A tryptophan follows two prolines in a loop at one end of the binding site, beside an exposed strand and a short helix. The target is a leucine-rich repeat protein from Leptospira interrogans, and the binder is a 65-residue minibinder. All structures and outcomes here come from a prediction model, and real binding may differ.

Target: MSDLKNLHIRCVEVKNQETISNLSKLKFLEVDIFGMDSFDFLSYLSNQIVTLFLGPTNSKKPNLRFLETFRNLRDLHIDGHNKNIEVISKLLEIQNLTLRSITSLDISFLSSLEELKNLNIKLGGISDVSAISGMKRIQYLELWQIRKLEDVGVISFLQGLREFFLRMCLKFPPWKNLKI

Starting binder: MLTIRIELEKPNRKFFAKLFKLIEKYRKAVKKNPKSEDKAKKKLLREIEEAAKKIGAKRLDANIS

Co-folded model of the target and the binder:
């Protein structure tokens, strides 16, 4: 266990979460524990983790403030965790970011991430991506089912962009039209 | 579901502006005549491909599922 560099935790519930802090060589961590109430125990790993995946939880208690000390983080995936998401603005080494099911309407906190190369925004409520217009190092942009996103003109300002992926529903649910 | 993957030599404002307009044109056409949806989907894909070719895109994969 002490030599482990990669750990994937996928279960409904975990006990004795604090013992993971003993994995002093761990660099890749996926935490996909649906019943989890807090990520704060991960703070013990903040100086070594390079890649972090935070899977969805049924609890709304988890928050992202613990990330503020993850200074070596280069790859971050967040699924459904919105509390204190602005802390990401402090993680200046991030190169790959996935925001899945994020309810915030404002992603201006991303503008400080000058090393960001790959941005993936999937589902959720984000409607305005204009804050990324000045991010010159973005090479890949993925927009997956961003229901409220109606203007993609900002993409033309991404001077480094090499690849673009879009997946969207062409048939919006026109509920007012359905009630005619 | 529209899926588009495009590889570019450089950013192209005309392509992205055109893409948005083509999607809106599709939605308006289907709203006016829902029976035309299959025909409008084929037209949309053809127009996206034409726009990508006009700007010299390295690769375009587009489909509607």
């Amino acid at each position: 266990m002490s030599d482990l560099k990669n750990l994937h935790i996928r279960c409904v519930e975990v006990k004795n979460q604090e013992t993971i802090s003993n994995l002093s060589k761990l660099k890749f961590l996926e935490v996909d524990i649906f019943g989890m109430d807090s990520f704060d125990f991960l703070s013990y790993l903040s100086n070594q983790i390079v890649t972090l995946f935070l899977g969805p939880t049924n609890s709304k208690k988890p928050n992202l403030r613990f990330l503020e000390t993850f200074r070596n983080l280069r790859d971050l995936h967040i699924d459904g965790h919105n509390k204190n998401i602005e802390v990401i603005s402090k993680l200046l080494e991030i190169q790959n970011l996935t925001l899945r099911s994020i309810t915030s309407l404002d992603i201006s906190f991303l503008s400080s991430l000058e090393e960001l190369k790959n941005l993936n925004i999937k589902l959720g409520g984000i409607s305005d991506v204009s804050a990324i217009s000045g991010m010159k190092r973005i090479q890949y942009l993925e927009l997956w089912q961003i229901r409220k996103l109606e203007d993609v003109g900002v993409i033309s300002f991404l001077q480094g962009l090499r690849e673009f992926f879009l997946r969207m529903c062409l048939k919006f649910p026109p509920w007012k039209n359905l009630k005619i | 579901m529209l899926t588009i993957r495009i590889e570019l030599e450089k950013p192209n404002r005309k392509f992205f502006a055109k893409l948005f307009k083509l999607i809106e044109k599709y939605r308006k056409a289907v709203k006016k005549n829902p029976k035309s949806e299959d025909k409008a989907k084929k037209k949309l894909l053809r127009e996206i491909e034409e726009a990508a070719k006009k700007i010299g895109a390295k690769r375009l994969d587009a489909n509607i599922s």

The binder's first strand pairs with the target's exposed strand, and its first helix lies across the neighbouring surface. Below, residues numbered up to 65 are the binder's, and those from 140 upward are the target's.

## Variant 1: L2→V

Binder L2, in the first strand, makes a backbone hydrogen bond to target M168 and rests against M168 and L170. Shortened to valine, it scores far below the starting design. The hydrogen bond survives, but the side chain reaches only L170, which loses touch with binder L44. Valine is probably too small for this hydrophobic corner.

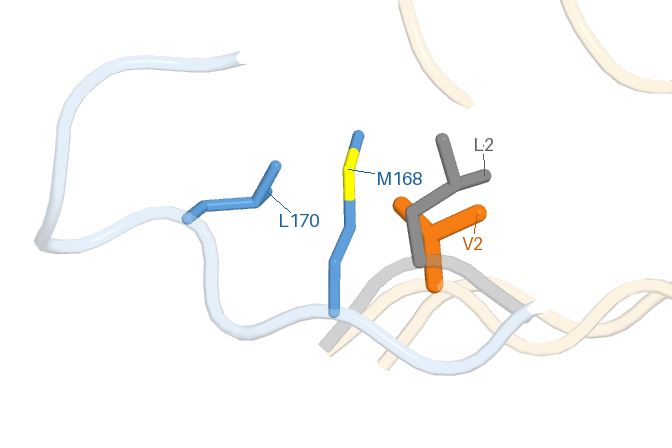
L2→V beside target M168 and L170, with the old side chain gray, the new one orange and the target's residues blue. Only one of the repeated predictions is pictured each time, with dashes for its possible hydrogen bonds; the description keeps to bonds found in a majority of the models.

## Variant 2: M1→W, I6→L, P11→Y

M1 lies against target Q145 and R167 to C169, I6 against F164, and P11 against Q159. The combined predicted effect is negative. W1 keeps the same partners, while Y11 hydrogen-bonds to the backbone of I155 and S156. L6 loses side-chain contact with F164, a possible cost, though the edits cannot be separated.

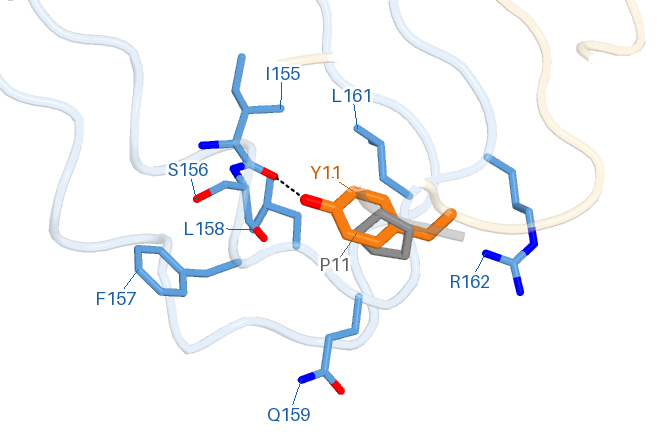
P11→Y with target residues I155 to Q159, L161 and R162.

## Variant 3: L2→I, R13→H, R27→M

L2 touches target M168 and L170, while on the first helix R13 meets S156 and R27 meets F172. The variant scores level with the start and is not kept. H13 shifts to Q159, and M27 has no steady partner. Like valine, I2 loses side-chain contact with M168, so that loss alone seems not to explain variant 1; isoleucine's extra bulk may matter.

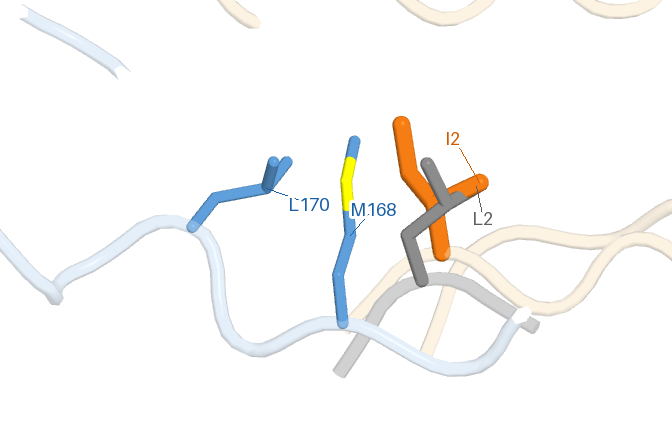
L2→I beside target M168 and L170.

## Variant 4: L8→I

L8, just past the first strand, makes a backbone hydrogen bond to target R162. The edit is predicted to be harmless but no help, and the start remains the running best. I8 keeps the bond and adds contact with L161 and R162, suggesting that the backbone matters more here.

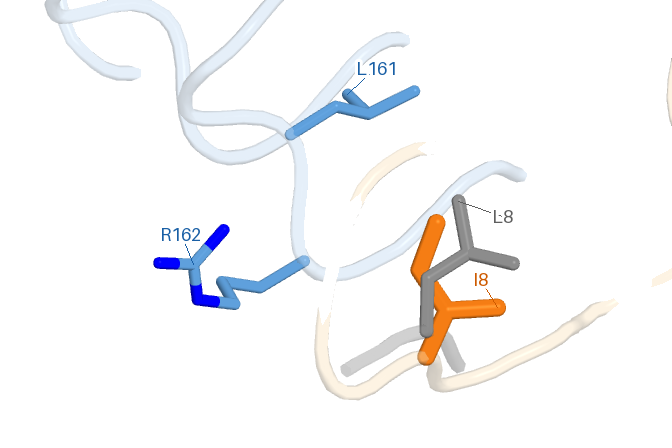
L8→I beside target L161 and R162.

## Variant 5: P11→F

P11, in the loop before the first helix, touches only target Q159. With phenylalanine there, the design outperforms the start in silico and becomes the running best. F11 spreads over S156, L158, Q159 and L161, and binder F20 gains contact with F164 and I180. The ring probably covers partly nonpolar surface that proline cannot reach.

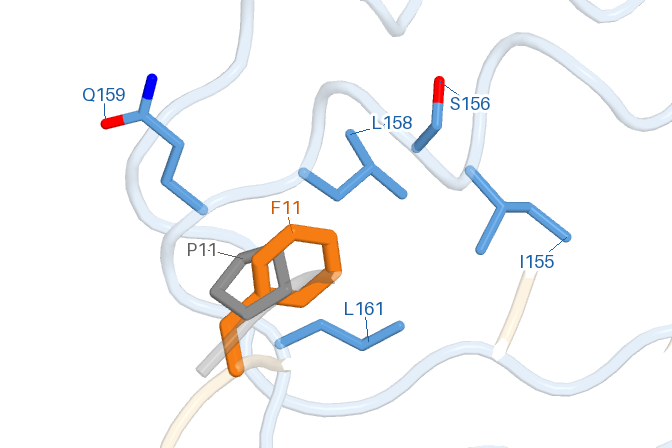
P11→F with target I155, S156, L158, Q159 and L161.

## Variant 6: N12→D

The next loop residue, N12, has no steady target partner. Aspartate leaves the score essentially unchanged and is not adopted. D12 also stays clear of the target, which likely explains why the charge is tolerated.

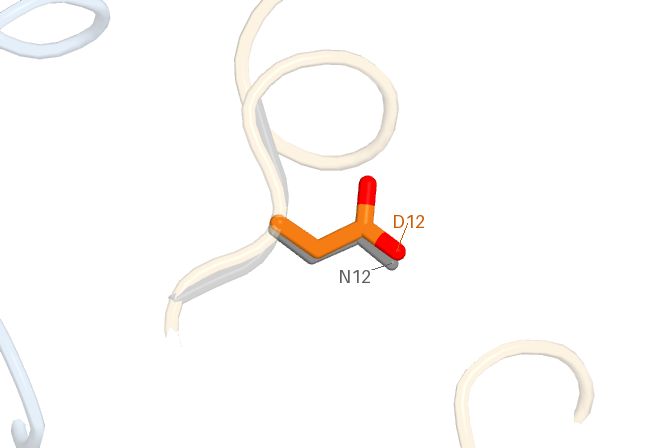
N12→D, with no target residue close enough to be drawn.

## Variant 7: F16→L

F16, on the first helix, sits against target I155, L161 and F164. Leucine is predicted to be very harmful. The model can no longer place the binder with confidence, so new contacts cannot be read. Presumably this hydrophobic patch needs the broad ring, and a smaller greasy side chain falls short.

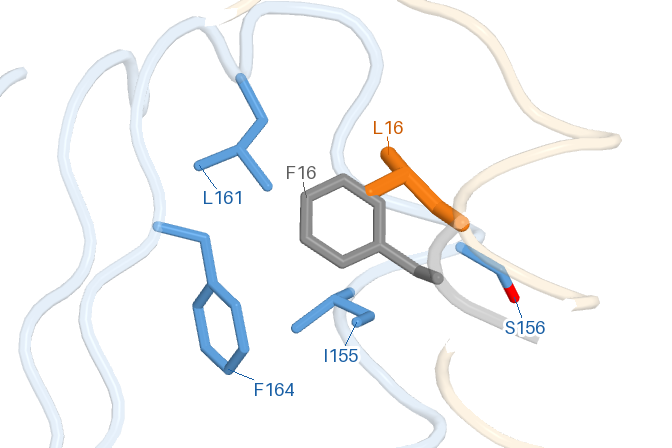
F16→L with target I155, S156, L161 and F164.

## Variant 8: L2→H

Histidine replaces the leucine that lies against target M168 and L170. By the score, the result is far inferior to the running best. H2 keeps the strand hydrogen bond but turns toward K171 and F172, bonding to the backbone of L170. A polar ring seems a poor substitute for aliphatic bulk here.

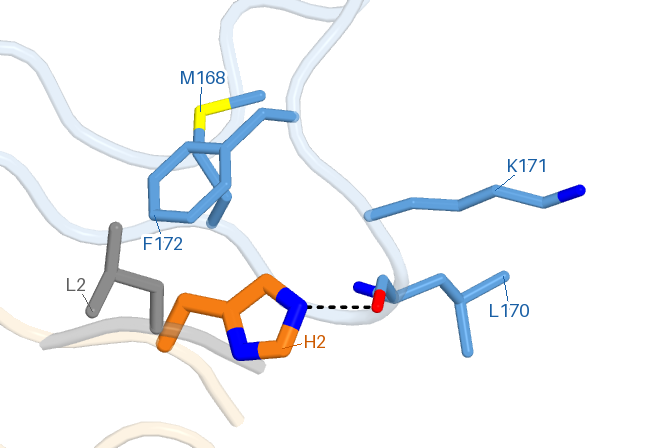
L2→H with target M168, L170, K171 and F172.

## Variant 9: R27→E

In the running best, R27 hydrogen-bonds to the backbone of target F172. Reversing its charge has a strongly negative predicted effect. E27 moves against W175, and binder E24 loses P174. Since methionine was tolerated in variant 3, the trouble may lie less in the lost bond than in an acid near backbone carbonyls and nonpolar rings.

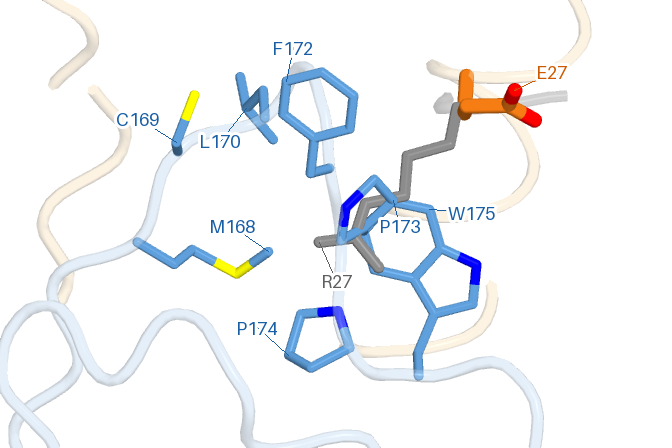
R27→E with target M168 to L170 and F172 to W175.

## Variant 10: E37→F

E37, on the second helix, only grazes target K171. The phenylalanine variant underperforms the running best in silico. F37 merely brushes L170, and such slight contacts do not explain the drop.

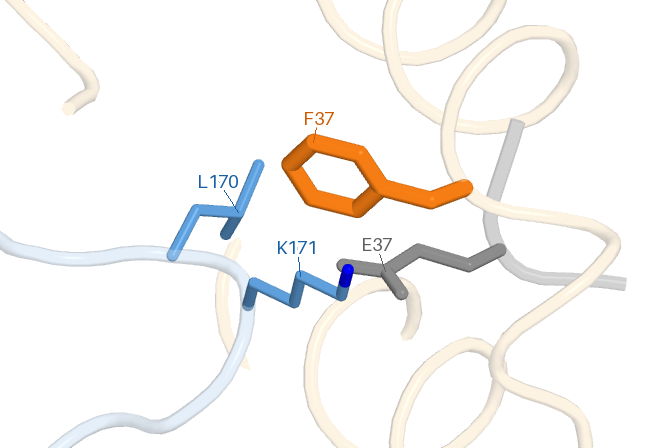
E37→F near target L170 and K171.

## Variant 11: T3→R, F11→Y, E37→Q

T3 rests on target F165 and hydrogen-bonds to R167, F11 covers the patch around Q159, and E37 skims K171. Together the edits score far below the running best. R3 loses the hydrogen bond and hardly meets the strand, perhaps repelled by R167. Y11 bonds to the S156 backbone but gives up L161, and Q37 has no steady partner. No single edit can be blamed.

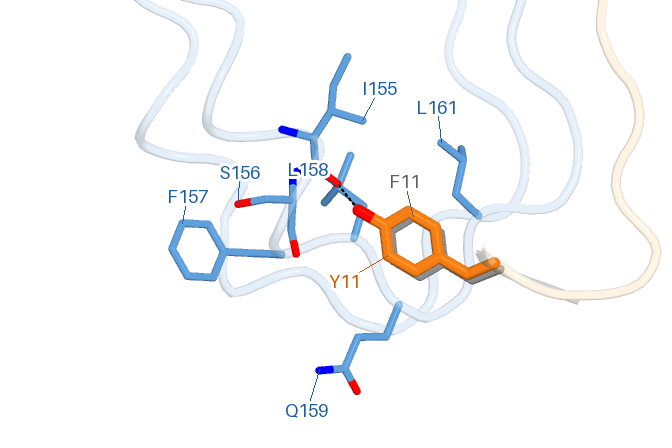
F11→Y with target I155 to Q159 and L161.

## Variant 12: K10→I, I23→W, L44→W

K10 lightly touches target R162, I23 sits against M168 and W175, and L44 meets L170. This combination is predicted to be highly harmful, leaving no reliable placement of the binder. The tryptophans may overcrowd the space around M168 and L170, although K10→I could contribute.

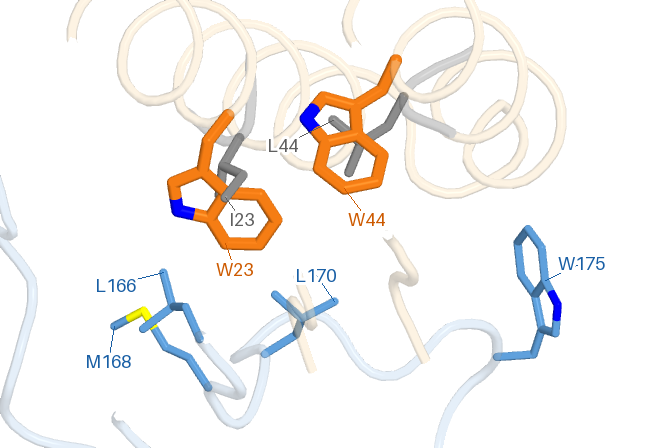
I23→W and L44→W with target L166, M168, L170 and W175.

## Variant 13: I6→V, A17→I, E37→K

I6 pairs with and leans on target F164, A17 touches I180, and E37 lies at the edge of K171. This variant is superior by the score, so all three edits join F11 in the running best. V6 keeps both interactions with F164, I17 offers I180 a larger hydrophobic surface, and binder I4 gains contact with L166. A snugger fit may outweigh placing K37 near the like-charged K171, but no edit is isolated.

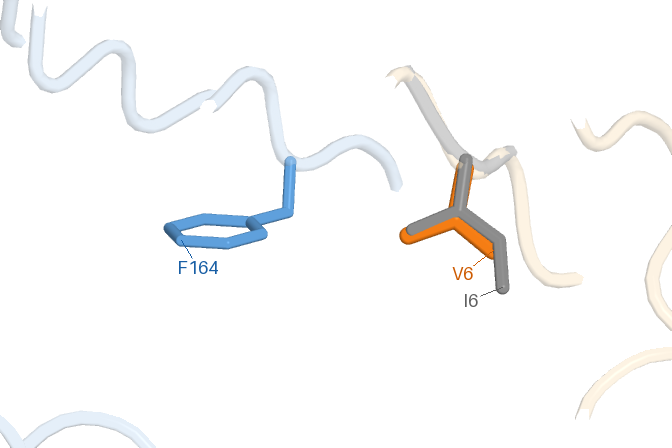
I6→V beside target F164.

## Variant 14: L2→M, E7→D, R27→H

L2 touches target M168 and L170, and E7 lies against the like-charged E163. R27 now rests on P174 and bonds to the P173 backbone. The variant underperforms the running best by a wide margin in silico. M2 retains only its backbone bond, D7 stays near E163 without resting on it, and H27 bonds to the L170 backbone instead. Lost packing at position 2 is one plausible cause among several.

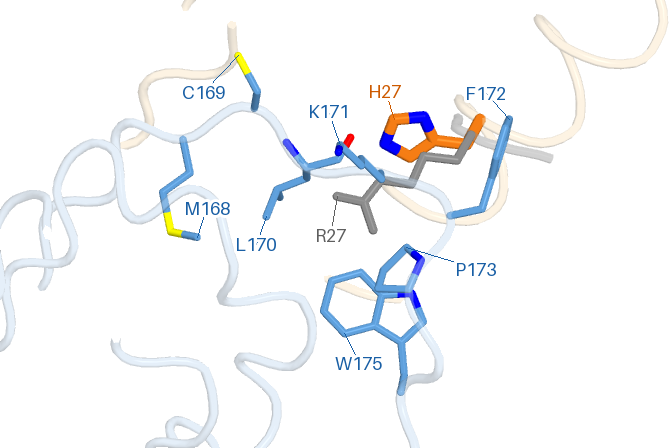
R27→H with target M168 to P173 and W175.

## Variant 15: F20→K

F20, on the first helix, nestles among target V152, I155, F164, W175 and L178. With lysine, the predicted effect is sharply negative. K20 leaves the pocket to form a salt bridge with D151, and binder I17, L19 and I23 each lose a hydrophobic partner. The ion pair apparently cannot repay the loss of a buried ring.

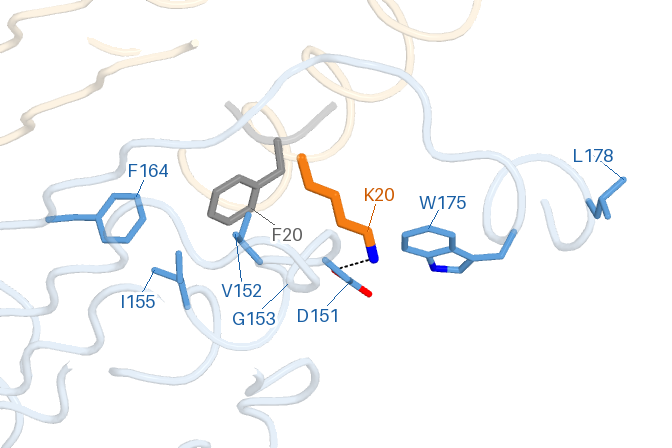
F20→K with target D151 to G153, I155, F164, W175 and L178.

## Variant 16: E7→D, E9→G, I23→V

E7 adjoins target E163, E9 makes a hydrogen bond to R162 involving the backbone, and I23 touches M168 and W175. The score falls far below the running best. D7 still sits against E163 and G9 still bonds to R162, while V23 trades M168 for L170 and P174. Binder F20 also loses F164. A shifted helix or a floppier loop could be responsible.

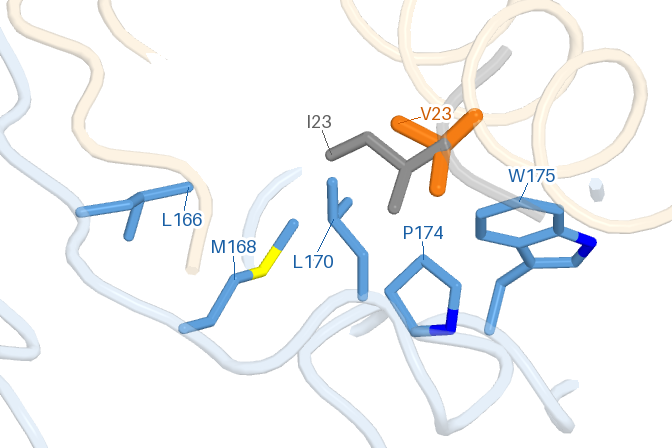
I23→V with target L166, M168, L170, P174 and W175.

## Variant 17: I4→L, F11→M, Y26→L

I4 pairs with and touches target L166, F11 spans S156, L158, Q159 and L161, and Y26 meets L170. This set is markedly inferior by the score and is not kept. L4 holds only its backbone bond, M11 reaches just I155 and S156, and L26 retains L170. Reduced coverage at position 11 would fit variant 5, but the other edits may share the cost.

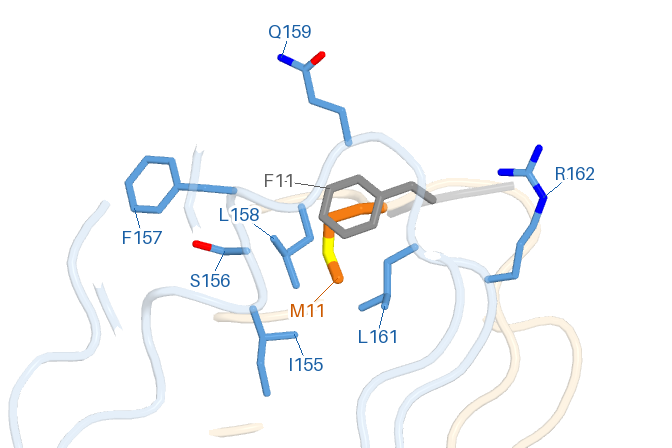
F11→M with target I155 to Q159, L161 and R162.

## What this target wants

The overall best is variant 13, carrying I6→V, P11→F, A17→I and E37→K. It scores far above the start, and its predicted interface is confident.

Final binder: MLTIRVELEKFNRKFFIKLFKLIEKYRKAVKKNPKSKDKAKKKLLREIEEAAKKIGAKRLDANIS

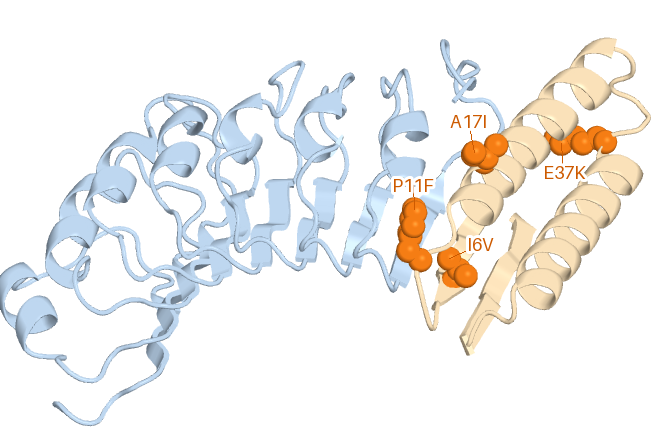
The final complex, with the target pale blue, the binder pale orange and the side chains that differ from the start as orange spheres.

The predictions favor a binder strand whose positions 2, 4, 6 and 8 hydrogen-bond to the backbone of target M168, L166, F164 and R162. Position 2 suits leucine, or possibly isoleucine, beside L170. Isoleucine at 4 and valine at 6 add hydrophobic contact in the best design, though neither is tested alone.

The clearest preferences are for phenylalanines: F11 over the L158 to L161 loop, F16 against I155, L161 and F164, and F20 in the pocket lined by V152, W175 and L178. Around them, I17 meets I180, I23 meets M168 and W175, and R27 bonds to the backbone of the proline-rich loop. Positions 8 and 12 tolerate conservative edits.

The predictions disfavor valine or histidine at 2, a smaller side chain at 16, a charge at 20, an acid at 27 and phenylalanine at 37. Paired tryptophans at 23 and 44 are also suspect. New polar contacts are not expected to make up for lost hydrophobic packing at this site.